# Nanobody mutations against a DUF1330 domain-containing protein

Target, a DUF1330 domain-containing protein from Actinomycetota (possibly one domain of it): MATLVVLSTPRVGEEEALQTYVQQVMPLLVGAGGTVVKRVGITDVVAGSPGPGFVFVMDFEKVTTIQDVFRSPAYAALIPVRDRGFERMEILITEDLPSTGG

Starting nanobody, numbered sequentially along the chain: EVQLAESGGGLVEPGGSLRLSCAASGRGLRKYVMGWGRQAPGKQRELVATITSLGVAQYVDSVKGRFTISRDNAKNTVYLQMNSLKPEDTAVYYCNAVKFSFYYDDEESWGQGTQVTVSS

Co-folded model of the target and the binder:
């Protein structure tokens, strides 16, 4: 099981680009078997310095599935509209920690 | 909410062609990813083709090279051109519309379905 975690800050005044990115990237992620786990807005920062924004979480079968999406030419074509729509975006590919019970 | 109505299904011989149409009403299609799913008897429904609002299409391997999805946003219509049909393509075909949204829950709609039967 692998998990995609995205932290993002929308760019003010670029709603069309933001929506275009979401509408184009989501079929790539869902088409690769991703399932949305959580979409939340950041209300308070207790510690650290993330920008204001949102957290998006999506589960996949394995890490390589996620890597292949973000390495694809289809995703590469979306980078300009991503960067126009978002002031900041952190895209993290994670996997389950090993079981310590044994 | 978008409402979807499929047409163009029917009976066809193996190797034949059909063109499915999906008319949308209630809202324009410009913000939707459109698609076609199918459900064969005793099987789970599977999406077989999708097309983004910018015209980028994706297909499952079993239909690549044989099926072509297209959209006409001015007519609020999506098409599935099905060529080289095989008995395995027999299913109820459903039009699908998804609006992925950054701030709100995603919206998904399915049509009522149109039967495609490929008989030897």
């Amino acid at each position: 099981m692998a998990t995609l975690v995205v932290l993002s800050t929308p760019r003010v005044g670029e709603e069309e680009a933001l929506q275009t990115y979401v509408q184009q990237v989501m079929p790539l992620l869902v088409g690769a078997g991703g399932t949305v786990v959580k979409r939340v807005g950041i209300t308070d920062v207790v510690a650290g310095s993330p920008g204001p924004g949102f957290v998006f979480v999506m589960d996949f079968e394995k890490v390589t599935t996620i890597q292949d999406v973000f390495r694809s030419p289809a995703y590469a074509a979306l980078i300009p509209v991503r960067d126009r729509g978002f002031e900041r975006m952190e895209i993290l590919i994670t996997e389950d920690l090993p079981s310590t019970g044994g | 909410e978008v409402q979807l109505a499929e047409s163009g299904g029917g009976l066809v011989e193996p190797g034949g062609s059909l063109r499915l149409s999906c008319a949308a009403s209630g809202r324009g299609l410009r913000k939707y990813v459109m698609g076609w799913g199918r459900q064969a008897p005793g099987k789970q429904r599977e999406l077989v083709a999708t097309i983004t609002s910018l015209g980028v299409a994706q297909y499952v391997d079993s239909v690549k090279g044989r099926f072509t999805i297209s959209r006409d946003n001015a007519k609020n219509t999506v098409y599935l051109q099905m060529n080289s049909l095989k008995p395995e393509d027999t299913a109820v075909y459903y039009c699908n519309a998804v609006k992925f949204s950054f701030y709100y829950d995603d919206e998904e709609s399915w049509g009522q379905g149109t039967q495609v039967t490929v008989s030897s």

All structures and outcomes here are computed predictions, and none has been tested in the laboratory.

## Y104→I

What happens when isoleucine replaces Y104 in the nanobody's CDR3?

The mutation is expected to hurt. Both residues form a backbone hydrogen bond to target R39, and neighboring Y103 even gains contact with target L18. The contacts do not explain the setback, and the starting design remains the baseline.

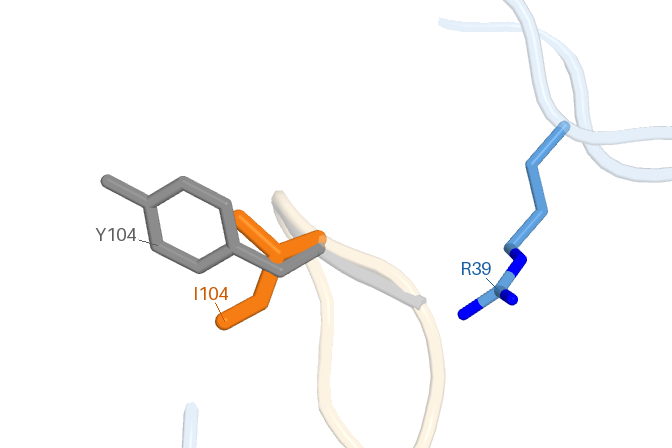
Y104→I beside target R39, with the old side chain gray, the new one orange and target residues blue. Dashes in these pictures mark polar contacts in a single prediction; the text follows the consensus of the predictions, so the two can differ.

## S101→T

How does S101→T, also in CDR3, fare?

It ranks worse. Serine makes a backbone hydrogen bond to target R39, whereas the threonine variant cannot be placed reliably on the target. Threonine's branch close to the backbone may disturb this stretch of the loop.

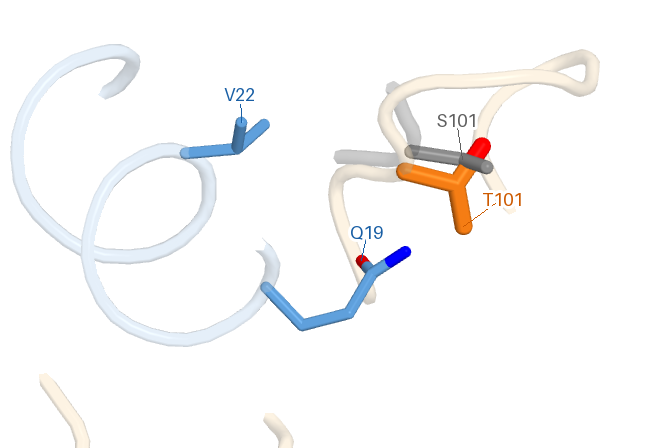
S101→T with target Q19 and V22.

## F100→M

What does methionine do in place of F100 in CDR3?

F100→M is predicted to weaken binding greatly. Phenylalanine rests on M26, P27 and V30, a nonpolar patch on a target helix, and with methionine the binding position becomes uncertain. Both side chains are hydrophobic, so the patch probably favors the broad, rigid face of a ring over a flexible chain.

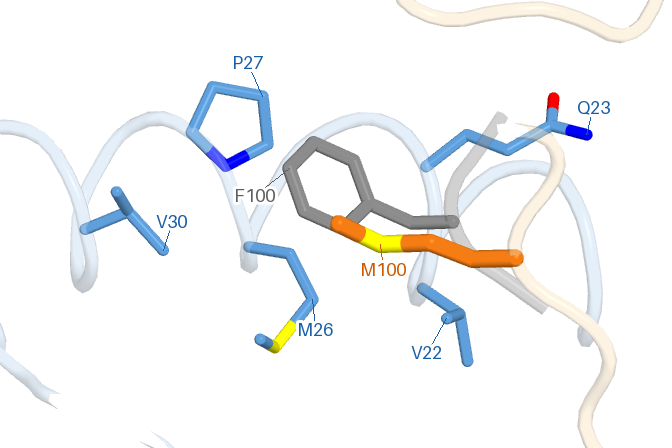
F100→M with target V22, Q23, M26, P27 and V30.

## S53→F

What is the effect of S53→F in CDR2?

It is predicted to be harmful. The small serine hydrogen-bonds to target Q24, and the variant has no dependable docked arrangement. Phenylalanine adds bulk and lacks a hydroxyl, either of which could be the trouble.

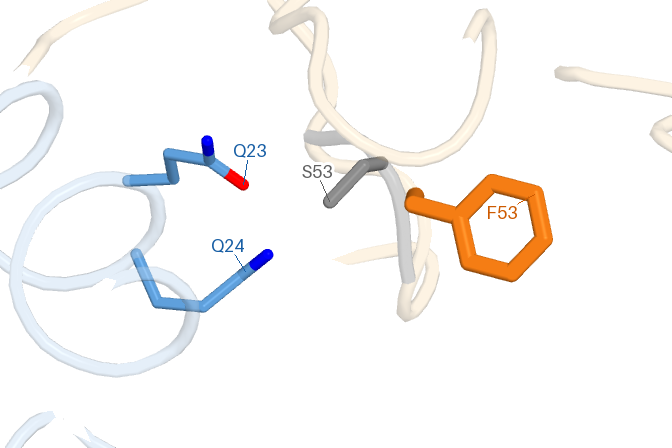
S53→F with target Q23 and Q24.

## K31→L

How does the design respond to K31→L in CDR1?

The mutation is predicted to be harmless, though no gain. Lysine only grazes target Q23, and leucine does the same, so the positive charge seems to matter little. The baseline keeps K31.

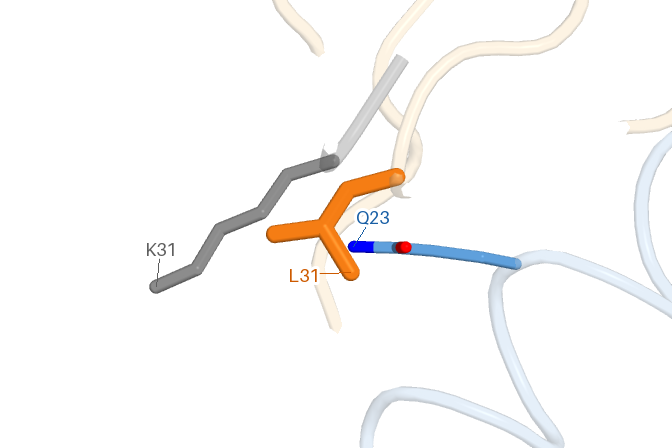
K31→L beside target Q23.

## Y104→D

What about aspartate at position 104 of CDR3?

Y104→D ranks about level with the baseline and is not adopted. The backbone hydrogen bond to target R39 survives, and no salt bridge appears despite the opposite charges. The ring thus looks dispensable, which suggests that isoleucine's earlier cost came from its branched shape or hydrophobicity.

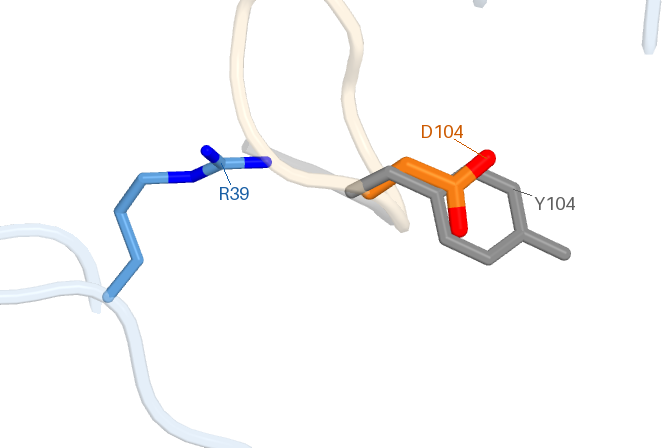
Y104→D beside target R39.

## L54→N and D105→W

What comes of pairing L54→N in CDR2 with D105→W in CDR3?

The pair is expected to hurt badly. In the baseline, the nanobody's L54 lies against target Q24 and D105 brushes target R39, but the variant finds no clear placement. Losing leucine's nonpolar surface could be responsible, as could exchanging an acid for a bulky ring near arginine. The two effects cannot be separated.

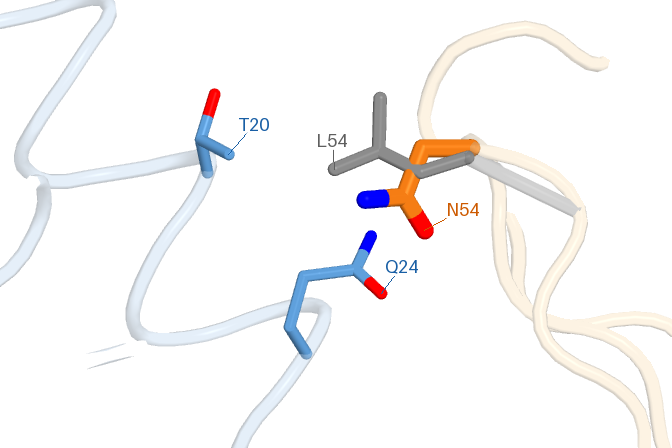
L54→N with target T20 and Q24, the variant laid onto the earlier design's pose.

## F100→Y and D106→P

How do F100→Y and D106→P perform together in CDR3?

They are predicted to strengthen binding, and this variant becomes the baseline. Tyrosine keeps a ring on target M26 and P27, though the contact with V30 drops away. Proline gives up aspartate's salt bridge to target R39 and makes no lasting contact of its own. Elsewhere in the loop, S101 loses its backbone hydrogen bond to R39, while F102 gains one to target Q19.

Proline restricts the backbone and may settle the loop into a better shape, or tyrosine may suit the site better. Neither mutation can be credited alone.

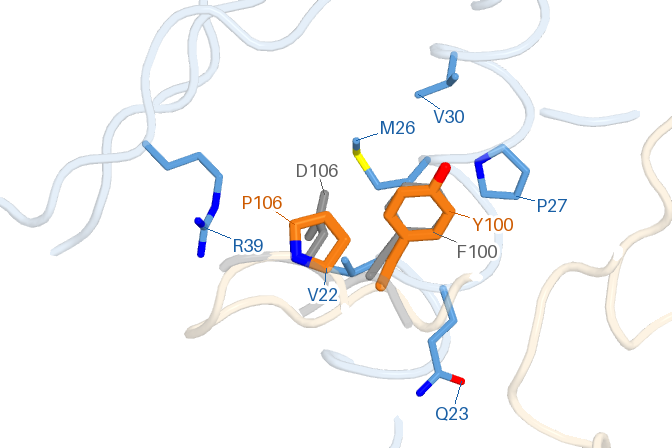
F100→Y and D106→P with target V22, Q23, M26, P27, V30 and R39.

## K31→N

On this new baseline, what does K31→N do in CDR1?

It leaves the ranking essentially unchanged. Asparagine sits more fully against target Q23 than lysine does, but the added contact brings no evident benefit. This position appears tolerant, and K31 stays.

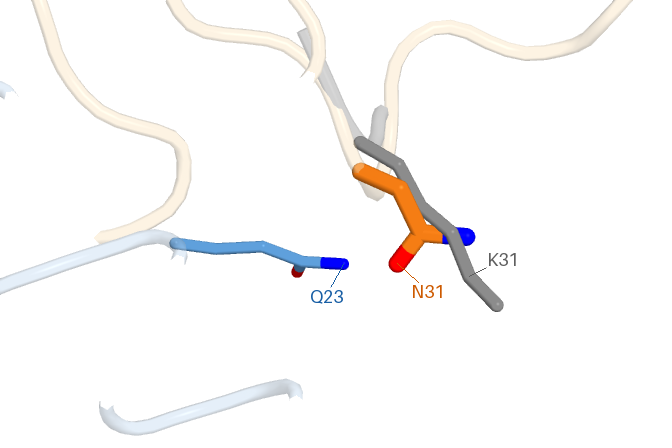
K31→N beside target Q23.

## Y100→K

What follows from putting lysine in place of Y100 in CDR3?

Y100→K ranks far worse. Tyrosine covers target M26 and P27, and with lysine the complex can no longer be modelled with confidence. A flexible chain with a charged tip is probably a poor cover for this nonpolar patch.

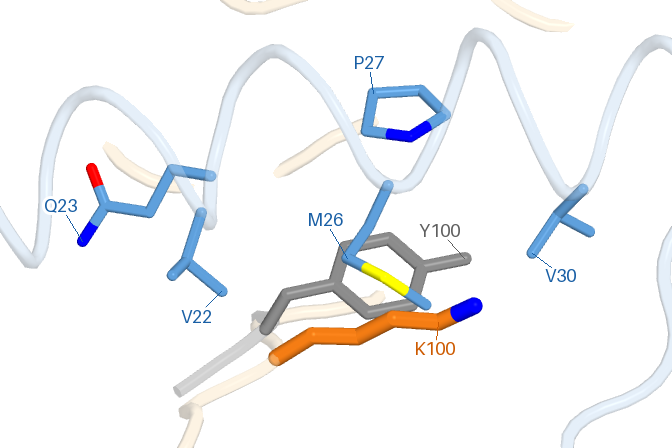
Y100→K with target V22, Q23, M26, P27 and V30, the variant laid onto the earlier design's pose.

## L54→F and Y103→P

How does L54→F in CDR2 fare alongside Y103→P in CDR3?

The combination is predicted to be harmful. The new phenylalanine lies against target Q24, as leucine does. In the baseline, Y103 hydrogen-bonds to target E15, makes a backbone hydrogen bond to target R39 and leans on target F54. Proline keeps only the F54 contact, and the nanobody's F102 also loses a backbone hydrogen bond to R39.

Proline has neither a hydroxyl nor a backbone NH to donate. The losses point toward CDR3, although this pair alone cannot assign the blame.

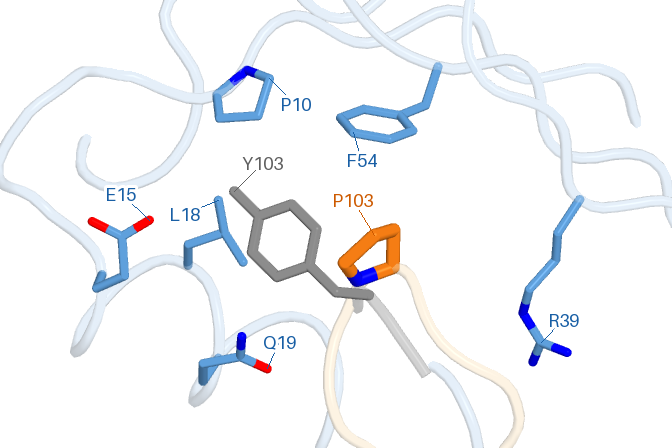
Y103→P with target P10, E15, L18, Q19, R39 and F54.

## S53→R

What changes with arginine at position 53 of CDR2?

S53→R is predicted to weaken binding. Serine's hydrogen bond to target Q24 gives way to one from arginine to target T20, a helical turn away. Since phenylalanine also does poorly here, the position seems to favor a small residue that can bond with Q24.

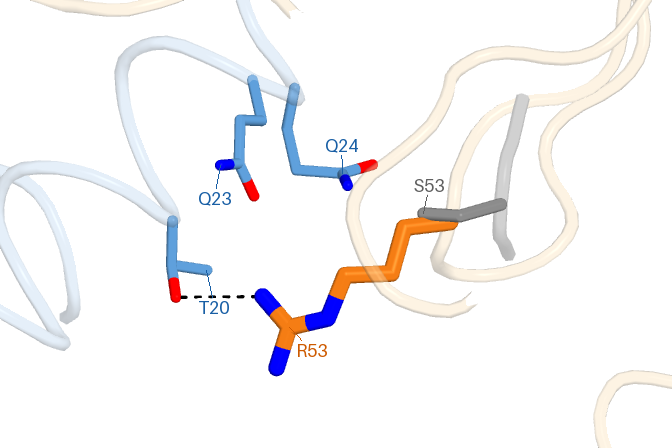
S53→R with target T20, Q23 and Q24.

## Y100→R

And how does arginine do at position 100 of CDR3?

Y100→R is predicted to be very harmful. Where tyrosine sits on target M26 and P27, arginine leaves the nanobody without a well-defined position. Methionine, lysine and arginine all fare badly, so the likely common cause is the missing aromatic ring rather than charge alone.

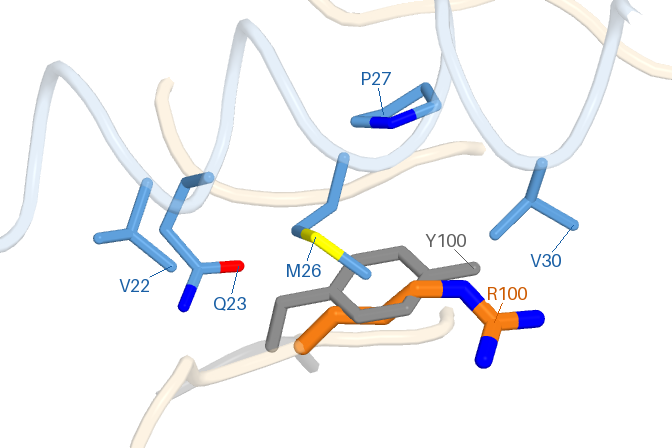
Y100→R with target V22, Q23, M26, P27 and V30.

## Y103→V

What is the outcome of Y103→V in CDR3?

The variant ranks worse. Valine only skims target R39, losing tyrosine's hydrogen bonds to target E15 and R39 and its contact with target F54. The nanobody's F102 also loses its backbone hydrogen bond to target Q19. Tyrosine's reach and hydroxyl seem to engage the target while steadying the neighboring loop.

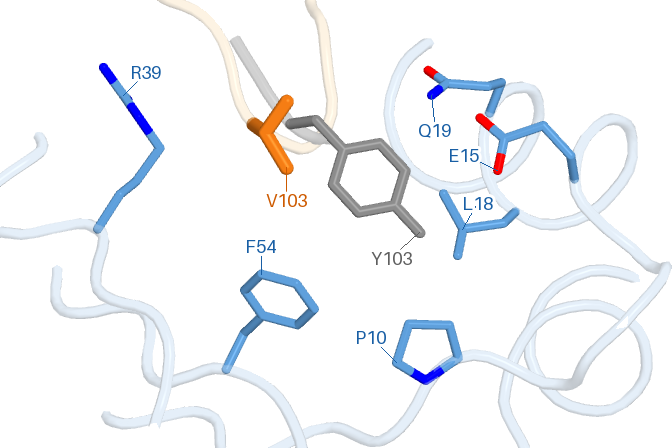
Y103→V with target P10, E15, L18, Q19, R39 and F54.

## L54→Y and S101→I

What results from combining L54→Y in CDR2 with S101→I in CDR3?

Together they are expected to hurt. Tyrosine retains leucine's contact with target Q24, but the adjacent S53 loses its hydrogen bond to that residue. Isoleucine, like serine, lightly meets target Q19 and V22, yet no longer reaches R39. Tyrosine may displace CDR2, or isoleucine may share threonine's branching problem, and either could explain the result.

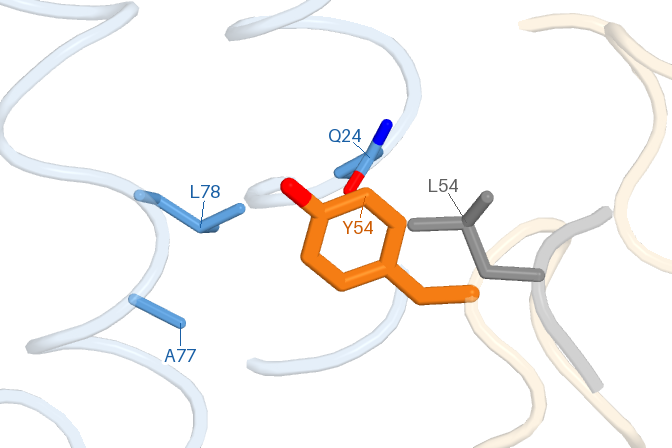
L54→Y with target Q24, A77 and L78.

## V33→T

What does V33→T do in CDR1?

It is expected to help, and it joins the baseline. Both residues rest against target P27, so the contacts offer no explanation. Threonine has nearly valine's shape, with a hydroxyl replacing a methyl group, and may keep the fit while better suiting partly exposed surroundings.

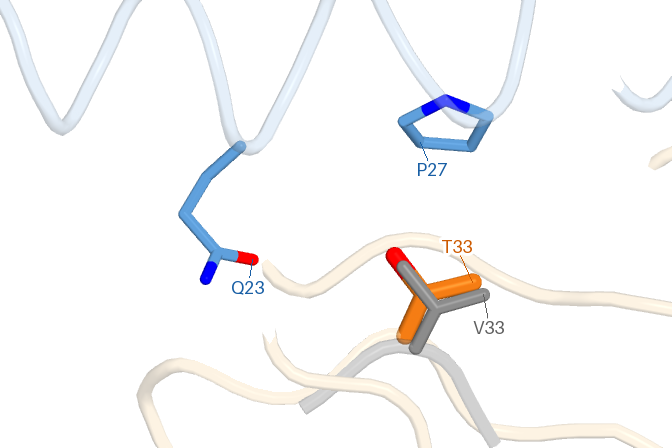
V33→T with target Q23 and P27.

## L54→F

How does L54→F in CDR2 perform on its own?

It is predicted to strengthen binding and is carried forward. Phenylalanine keeps leucine's contact with target Q24 and also reaches L78 on another target helix, plausibly burying more nonpolar surface. This suggests that Y103→P caused the earlier pair's setback, although the baseline has since gained T33.

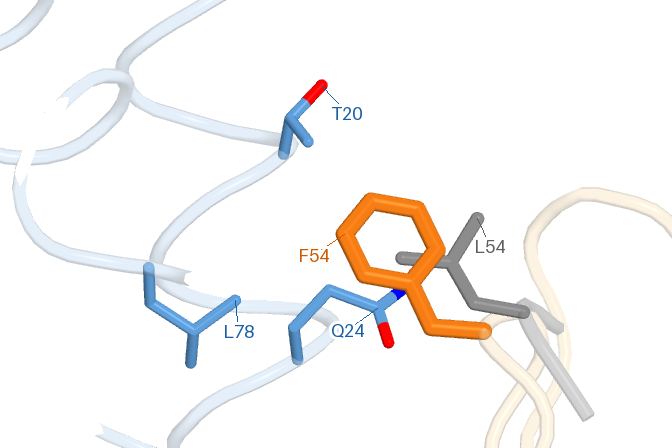
L54→F with target T20, Q24 and L78.

## The final design

The best design carries V33→T, L54→F, F100→Y and D106→P. It ranks far better than the start, and its predicted interface is moderately confident.

Final sequence: EVQLAESGGGLVEPGGSLRLSCAASGRGLRKYTMGWGRQAPGKQRELVATITSFGVAQYVDSVKGRFTISRDNAKNTVYLQMNSLKPEDTAVYYCNAVKYSFYYDPEESWGQGTQVTVSS

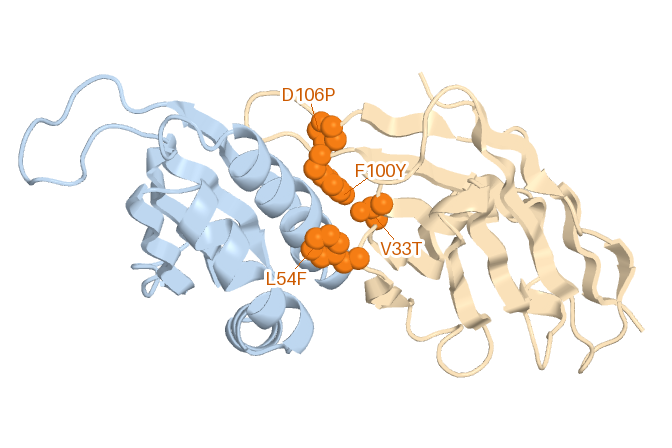
The whole final complex, with the target pale blue, the nanobody pale orange and side chains that differ from the start as orange spheres.

## What does this target want from a binder?

The predictions favor aromatic rings in CDR3. Position 100 wants phenylalanine or tyrosine over target M26, P27 and V30, all of which Y100 contacts in the final model. Tyrosine is favored at 103, against target F54. Between them, F102 nestles among target P10, L18, V22, F54 and F86 and makes a backbone hydrogen bond to Q19. It looks central, although no variant tests it.

In CDR1 and CDR2, the predictions favor threonine at 33 against target P27, a small serine at 53 to hydrogen-bond with target Q24, and phenylalanine at 54 to span target Q24 and L78. The nanobody's T52 and V56 add contacts with target P27 and A74, respectively. Target R39 ends up in a salt bridge with D105, so an acid there looks worth keeping, while proline at 106 is supported only in combination with Y100.

Position 31 tolerates leucine or asparagine, and 104 tolerates aspartate. The predictions argue most strongly against flexible or positively charged chains at 100. They also disfavor large residues at 53, threonine at 101, valine and probably proline at 103, and isoleucine at 104.